# Designing a nanobody against a DUF4258 domain-containing protein

A phenylalanine on a loop is the most distinctive residue of this site on the target, a DUF4258 domain-containing protein from the Telluria group. Every structure and binding effect here is computed, not measured.

Target sequence: MTTKQARKRTQLSKQQLEAYIRAESLDSQNVFFTNHVKQQMRKRHISVACVISTLREGRIKRTPEPNTMLGTLECRMEHYCTGHNVGVVVAISDDVPDLVLVTAMYI

Starting nanobody (VHH): QVQLQESGGGLVQPGGSLRLSCAASGFLSSSDDLRWYRQAPGEEREFVAFIGDDGGYINYADSVKGRFTISRDNGKNTLYLQMNSLKPEDTAVYFCVAVAGDRDYSWGQGTQVTVSS

Predicted structure:
Amino acid sequence: MTTKQARKRTQLSKQQLEAYIRAESLDSQNVFFTNHVKQQMRKRHISVACVISTLREGRIKRTPEPNTMLGTLECRMEHYCTGHNVGVVVAISDDVPDLVLVTAMYI
Amino acid sequence: QVQLQESGGGLVQPGGSLRLSCAASGFLSSSDDLRWYRQAPGEEREFVAFIGDDGGYINYADSVKGRFTISRDNGKNTLYLQMNSLKPEDTAVYFCVAVAGDRDYSWGQGTQVTVSS
Repeated sequence: MTTKQARKRTQLSKQQLEAYIRAESLDSQNVFFTNHVKQQMRKRHISVACVISTLREGRIKRTPEPNTMLGTLECRMEHYCTGHNVGVVVAISDDVPDLVLVTAMYI
Repeated sequence: QVQLQESGGGLVQPGGSLRLSCAASGFLSSSDDLRWYRQAPGEEREFVAFIGDDGGYINYADSVKGRFTISRDNGKNTLYLQMNSLKPEDTAVYFCVAVAGDRDYSWGQGTQVTVSS
């Protein structure tokens, strides 16, 4: 009998994805800020602290979206921070454990 | 918008080395995070390496760590992959990718790397 999550992070349930993102975000070396997310954070005045708290304490409310071009699953973590609901889109892959932050926004 | 062209592929014996280059039209330095992927016949494309815009964040697939080195030269508008200690399982078409935003990707045409004794 093969467990359904033995080899594929991208097949986890929404709750399992939340737990994975929260756990990986505890080590800042596991979190990569893309050029695009840095630009959006600057433009929208979203702090690194809010992004990190969103990864560590947030929830996935929107259905995760596959990105077949890159072989990733894009999950949006959502969290209330400094008077706003903040969303952070995280790309997850089976190839590396790192969290790749794609974009950030107010919701 | 960014057009990418890989070069430097070829046939090499196990244990050998190759250096792949990816030349871009447009400025790589302005917004793009850069990656290498590879695809062997009959298989899905697989992540190889990732480099951020300032060269400070770098990551590799476990299968290539310690053997491959990604780098970029923004002055020459070029991405590189130095491949050392090549193995037959590294045989694939190698693609460079520029990621300009959320789901805004530019892929190269690919360059063949063949590792055969």

Numbering is sequential along each chain, with no antibody scheme. At the start, the binder's CDR2 covers that phenylalanine, target F32, and reaches target D98. CDR1 meets target T34 and N35, CDR3 lies by target N67 and E74, and framework aromatics contact target M69, L70, D95 and V96. Each step modifies the best design so far, which I call the reference.

## CDR2 and CDR1 around target F32 and N35

Step 1 is Y57->R, predicted to be far worse than the reference. In CDR2, Y57 rests against target F32 and hydrogen bonds to target D98. Arginine could in principle pair with that aspartate, but the variant has no reliable pose. A nearby opposite charge is apparently not enough in this background.

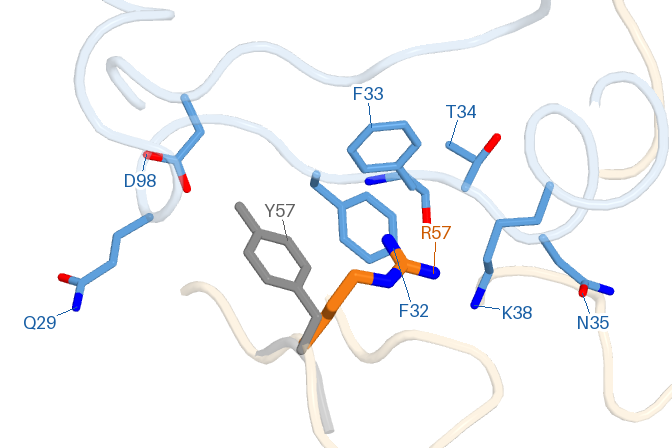
Y57->R overlaid on the earlier pose, with the old side chain gray, the new one orange and target residues, including F32 and D98, blue. The close-ups each come from a single predicted structure, whose polar contacts are dashed; only those that persist from model to model count as bonds in the text.

Step 2, S30->R, gives weaker computed binding. This CDR1 serine only grazes target N35, so there is little direct contact to lose. The arginine cannot be placed with confidence, and the contacts leave the decline unexplained.

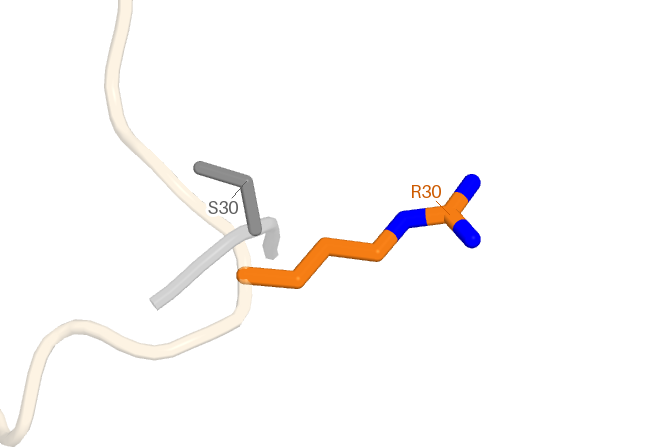
S30->R, with no target residue close enough to be drawn.

## CDR3 and its neighboring loops

In step 3, introducing G52->P + R103->H greatly decreases predicted affinity. G52 in CDR2 brushes target F32. R103 in CDR3 forms a salt bridge with target E74, hydrogen bonds to the backbone of target P66 and lies against target N67. No dependable pose emerges. Proline may strain the loop, and the shorter, mostly neutral histidine is a poor stand-in for arginine, so either could be responsible.

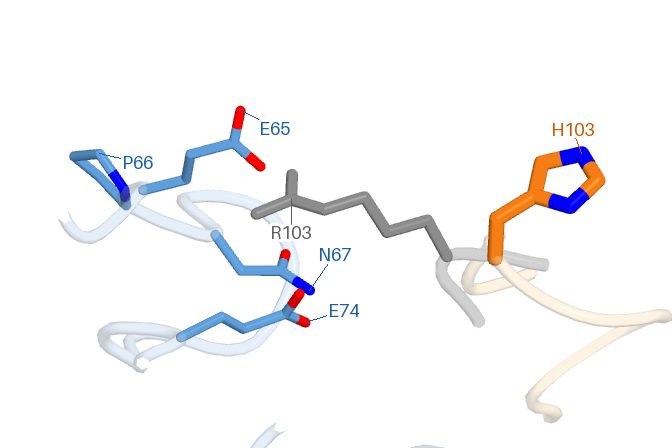
R103->H overlaid on the earlier pose, with target E65, P66, N67 and E74.

The N59->A + R103->L variant of step 4 is predicted to bind worse. Its placement is uncertain, but alanine cannot make the hydrogen bond from CDR2's N59 to target D98, and leucine cannot form R103's salt bridge with target E74. Both substitutions take a partner away from a target carboxylate, which plausibly explains the loss.

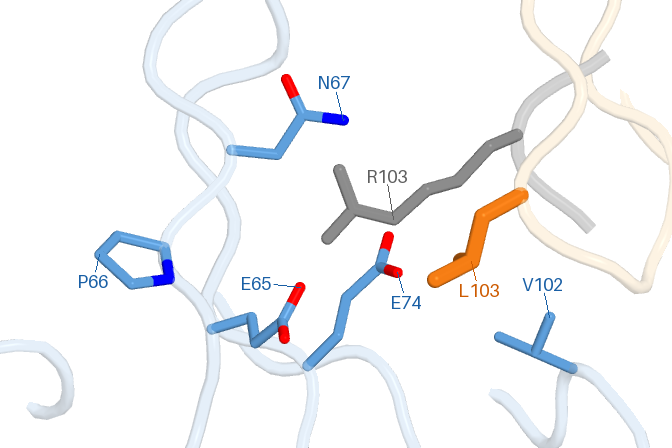
R103->L beside target E65, P66, N67, E74 and V102.

For step 5, the prediction places F50->W + G101->E far below the reference. F50 in CDR2 sits against target F32, while G101 in CDR3 just reaches target H36. Both replacements add bulk, and glutamate also adds charge next to the binder's own D102. Crowding or repulsion is possible, though there is no trustworthy pose to check.

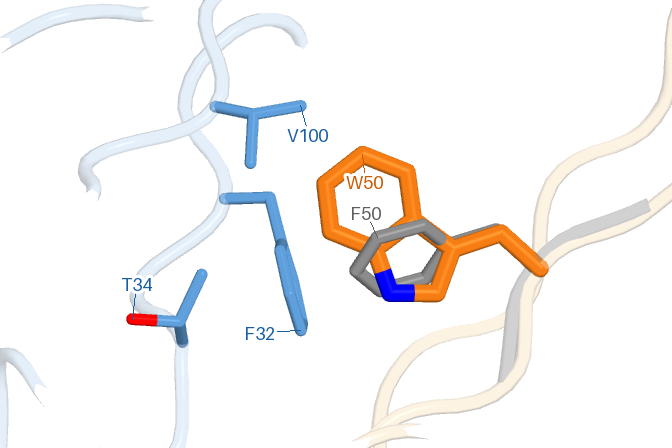
F50->W overlaid on the earlier pose, with target F32, T34 and V100.

Step 6, S31->G + Y105->W, comes out far worse than the reference in the prediction. S31 in CDR1 makes a backbone hydrogen bond to target N35. Y105 in CDR3 hydrogen bonds to target N67 and lies along target M69 and L70. The new arrangement is unresolved, but glycine may loosen CDR1, and tryptophan trades the tyrosine hydroxyl for a larger ring system that may not fit.

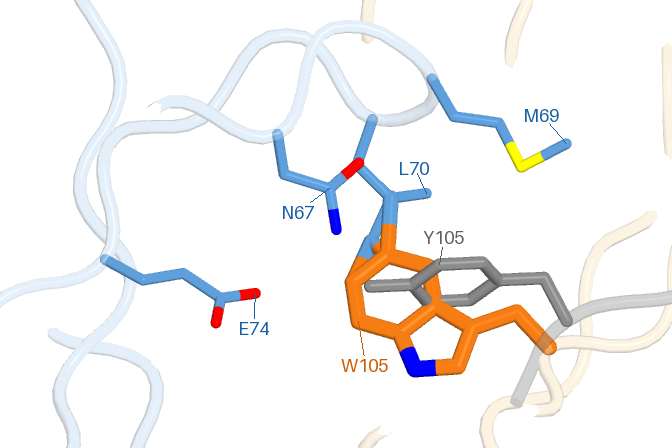
Y105->W beside target N67, M69, L70 and E74.

## The target's F32 and D98 patch

Step 7, D33->Y + Y57->R + N59->R, gives tighter computed binding and becomes the reference. In CDR1, D33 contacts target T34 and N35, with a hydrogen bond to the latter's backbone; Y33 instead settles against the nonpolar target F32 and V100. R57 keeps the contact with target F32, turns the hydrogen bond with target D98 into a salt bridge, and hydrogen bonds to the target backbone at Q29 and V31. R59 likewise exchanges a hydrogen bond for a salt bridge with target D98, and touches target V96.

The pose shifts too. Binder D32 gains contact with target T34 and a hydrogen bond to the backbone of target H36. Binder D53 loses its salt bridge with target K38 but bonds to the backbone of target N35. No single substitution can take the credit. Since Y57->R loses badly alone, its value probably depends on its neighbors and on the shifted pose.

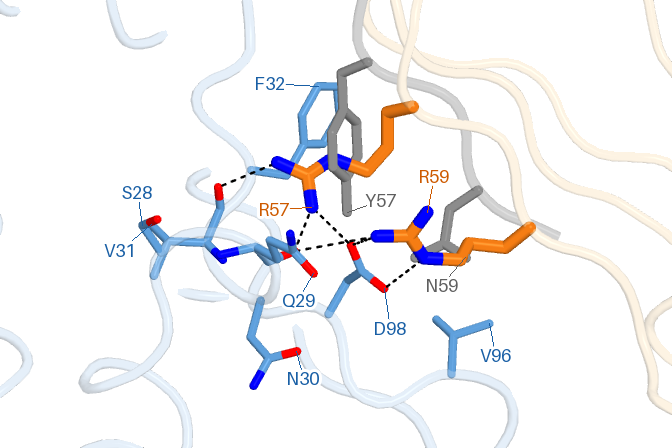
Y57->R + N59->R with target Q29, V31, F32, V96 and D98.

## CDR3 at target E74 and L70, together with CDR2

In step 8, introducing R103->F sharply lowers predicted affinity. In the new reference, R103 lies against target N67 and E74 and retains its salt bridge with the latter. The variant has no convincing pose. A rigid, uncharged ring offers a carboxylate little, and this single substitution suggests that arginine's charge or flexible reach matters.

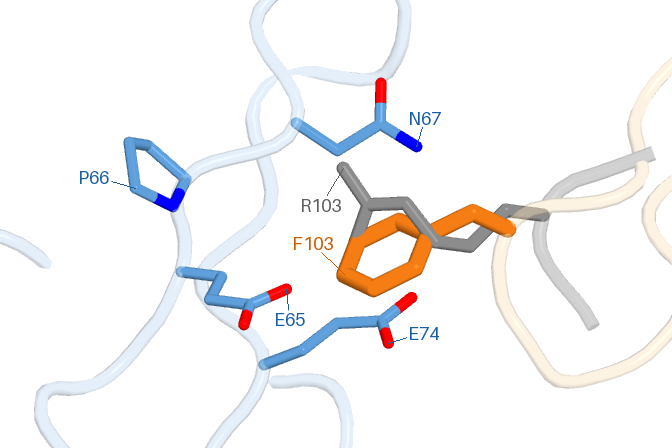
R103->F beside target E65, P66, N67 and E74.

The F50->S + R59->N + R103->F variant of step 9 is expected to bind far worse. It removes the F50 ring from target F32, along with the binder charges that pair with target D98 and E74, and its binding mode is unclear. Because R103->F is already so costly alone, we learn little about the other two substitutions.

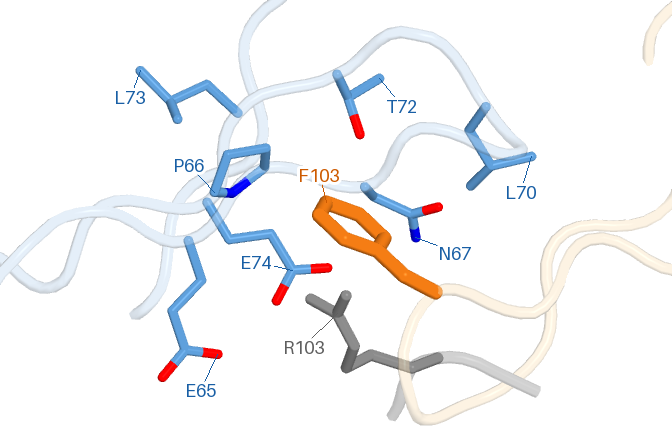
R103->F overlaid on the earlier pose, with target residues including E65, N67, L70 and E74.

Step 10, D53->S + V99->R, falls below the reference in predicted binding. D53 in CDR2 touches target N35 and hydrogen bonds to its backbone, while V99 in CDR3 meets target L70. Neither new side chain is reliably located. Serine may be too short to keep the bond, and a long, charged arginine seems ill suited to a small hydrophobic contact.

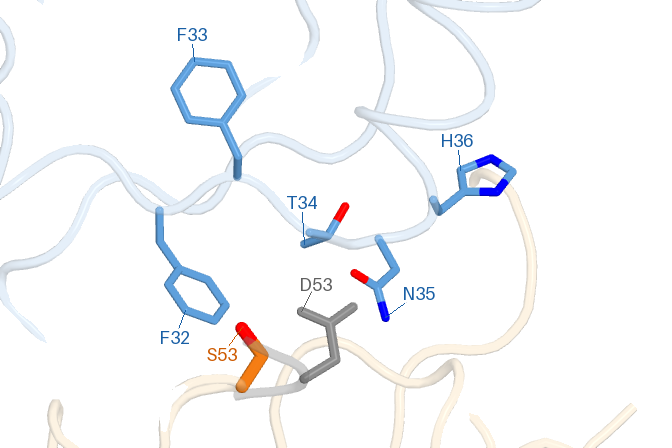
D53->S beside the target stretch from F32 to H36.

Step 11 is R57->A + Y105->H, modelled as far worse than the reference. Alanine cannot reproduce R57's reach to target F32, D98 and the backbone of Q29 and V31. Histidine offers target M69 and L70 a smaller, more polar ring than Y105 does. With no settled pose, I can only infer that one or both patches suffer.

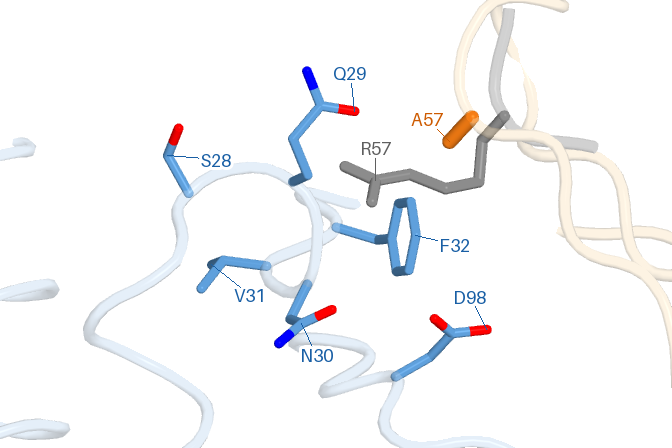
R57->A with target S28 through F32 and D98.

For step 12, R103->Q, computed binding is weaker. Glutamine can donate hydrogen bonds but cannot replace the salt bridge with target E74. The drop is smaller than with phenylalanine on the same reference, perhaps because a flexible side chain is easier to accommodate, although the geometry remains uncertain.

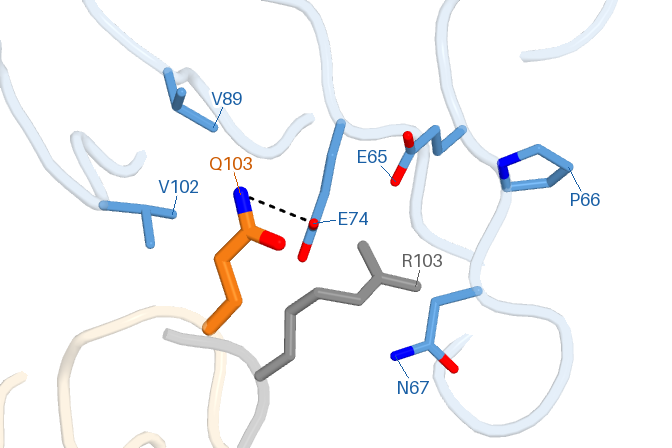
R103->Q with target residues including E65, P66, N67 and E74.

## The target's T34 to H36 edge and its flanking patches

In step 13, introducing D32->S + D53->H greatly reduces expected affinity. D32 in CDR1 contacts target T34 and H36 and hydrogen bonds to the H36 backbone, while binder D53 bonds to the backbone of target N35. Aspartates are good acceptors for backbone NH groups at the start of a helix, so this edge may favor them. The variant yields no firm pose to confirm that.

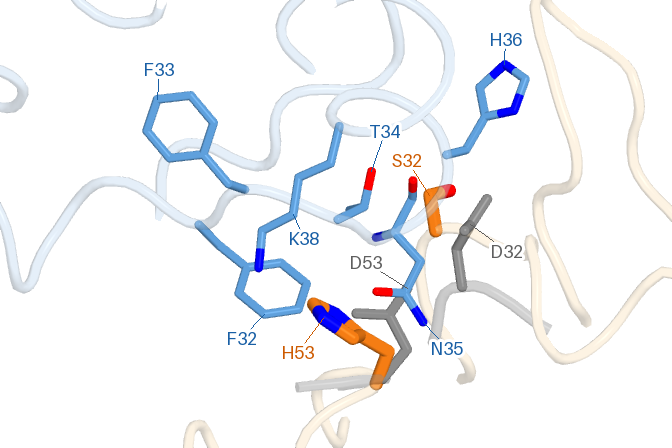
D32->S + D53->H with target residues including T34, N35, H36 and K38.

The R59->V + D102->F variant of step 14 is predicted to bind much worse. Valine gives up R59's salt bridge with target D98. D102 in CDR3 only skims target H36, V102 and T103, and there may be no room for a phenyl ring. The modelled complex is too uncertain to separate these effects.

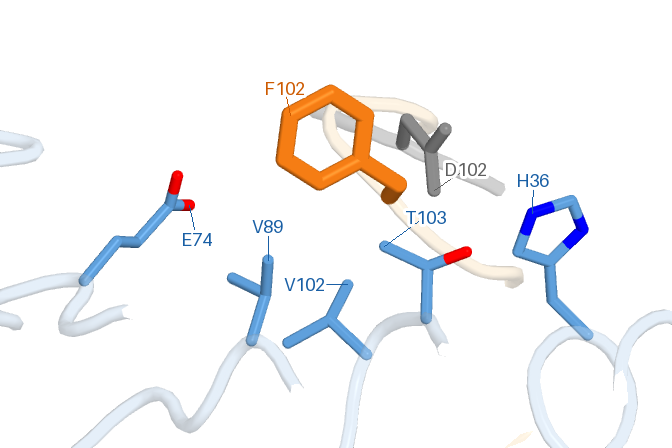
D102->F beside target H36, E74, V89, V102 and T103.

For step 15, the prediction puts D32->H + Y105->K far below the reference. Histidine may break D32's bond to the backbone of target H36, while lysine puts a charge where Y105's ring covers target M69 and L70. Both look like chemical mismatches, though no credible pose is available to show them.

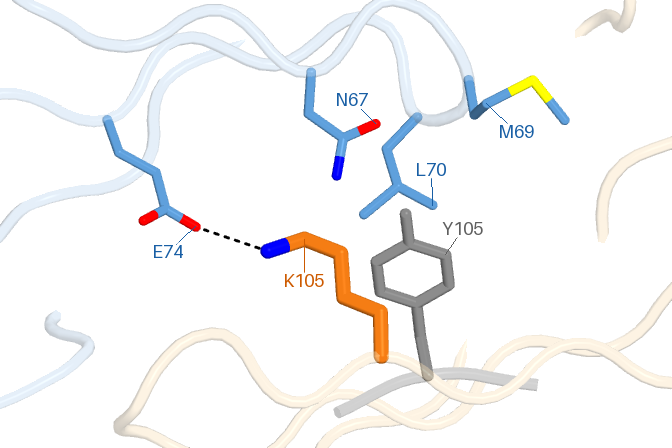
Y105->K beside target N67, M69, L70 and E74.

Step 16, D32->N + R57->L, is predicted to be worse than the reference. Asparagine could still accept D32's hydrogen bond from the target H36 backbone. Leucine could still touch target F32, but cannot make R57's salt bridge or side-chain hydrogen bonds. Such partial mimicry might explain a milder loss than in steps 11, 13 and 15, but the accompanying substitutions differ and the pose is doubtful.

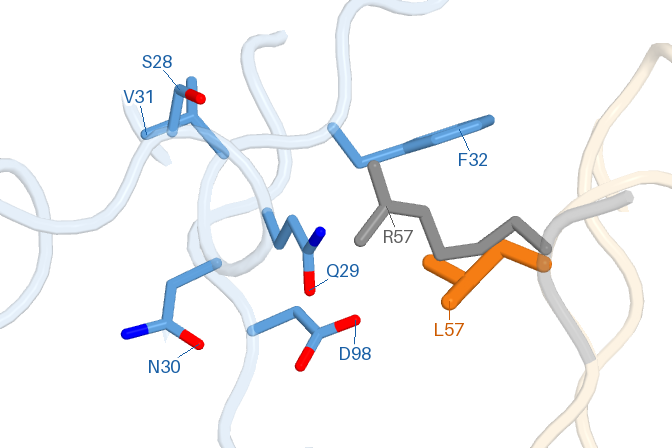
R57->L with target S28 through F32 and D98.

## In and around CDR2

Step 17, F50->Y, gives tighter computed binding and is carried forward as the reference. The ring stays against target F32, and the added hydroxyl hydrogen bonds to target D98. Binder Y33 also gains contact with target T34 and binder R59 with target D98, while binder R103 loses some packing against target E74. The likely benefit is a new polar bond that preserves the aromatic contact with very little added bulk.

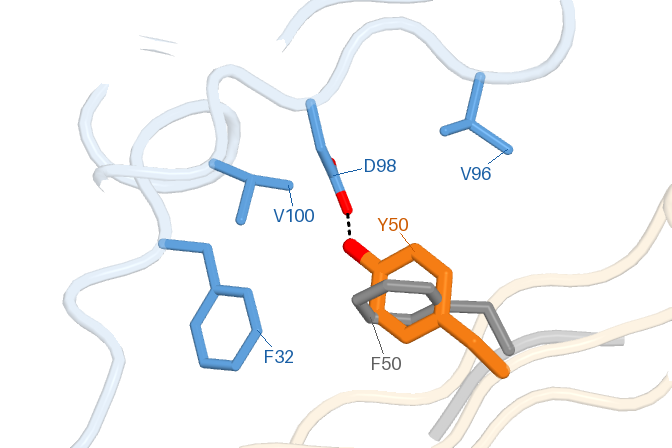
F50->Y with target F32, V96, D98 and V100.

In step 18, introducing L34->M + G56->R greatly increases predicted affinity, and both substitutions are kept. Neither position 34 in CDR1 nor position 56 in CDR2 has a persistent target contact before or after, and binder D53 loses its hydrogen bond to the backbone of target N35. The contacts do not explain the gain. Methionine might adjust packing beneath CDR1, or arginine might complement the site's acidic residues from a distance, but these are guesses.

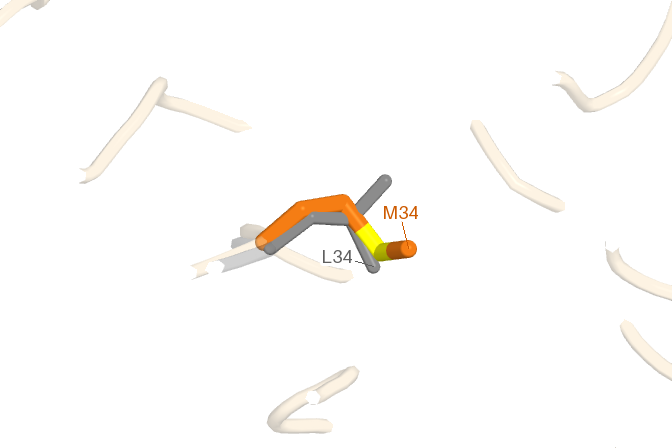
L34->M, with no target residue close enough to be drawn.

## The whole interface

The best design is the one from step 18, with far better predicted binding than the start. It carries D33->Y + L34->M + F50->Y + G56->R + Y57->R + N59->R.

Final sequence: QVQLQESGGGLVQPGGSLRLSCAASGFLSSSDYMRWYRQAPGEEREFVAYIGDDGRRIRYADSVKGRFTISRDNGKNTLYLQMNSLKPEDTAVYFCVAVAGDRDYSWGQGTQVTVSS

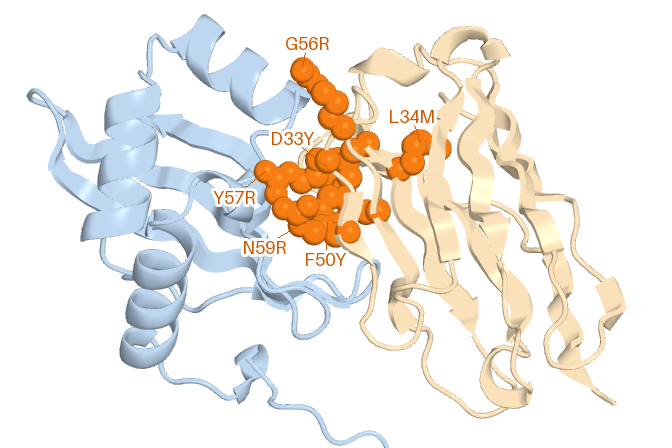
The final complex, with the target pale blue, the binder pale orange and side chains that differ from the start as orange spheres.

The predictions favor surrounding target F32 with aromatic rings and giving target D98 positive charges and hydrogen bond donors. Binder Y33 and Y50 supply the rings, while Y50, R57 and R59 engage the aspartate. Both arginines also bond to the target backbone around Q29. R57 is favored together with Y33 and R59, but not alone in the starting design. M34 and R56 are favored as a pair, for reasons that remain unclear.

In CDR3, the predictions favor arginine at 103, which in the final model pairs with target E65 and E74. Target M69 and L70 are covered by nonpolar and aromatic side chains from binder Y37, V99, Y105 and W107, and binder F47 covers target D95 and V96.

For predicted affinity, the clearest thing to avoid is an uncharged residue at binder position 103. On the weaker evidence of combined substitutions, the predictions also favor keeping binder D32, D53 and Y105, avoiding short or nonpolar side chains at 57 and 59, and adding no bulk at 101 or 102.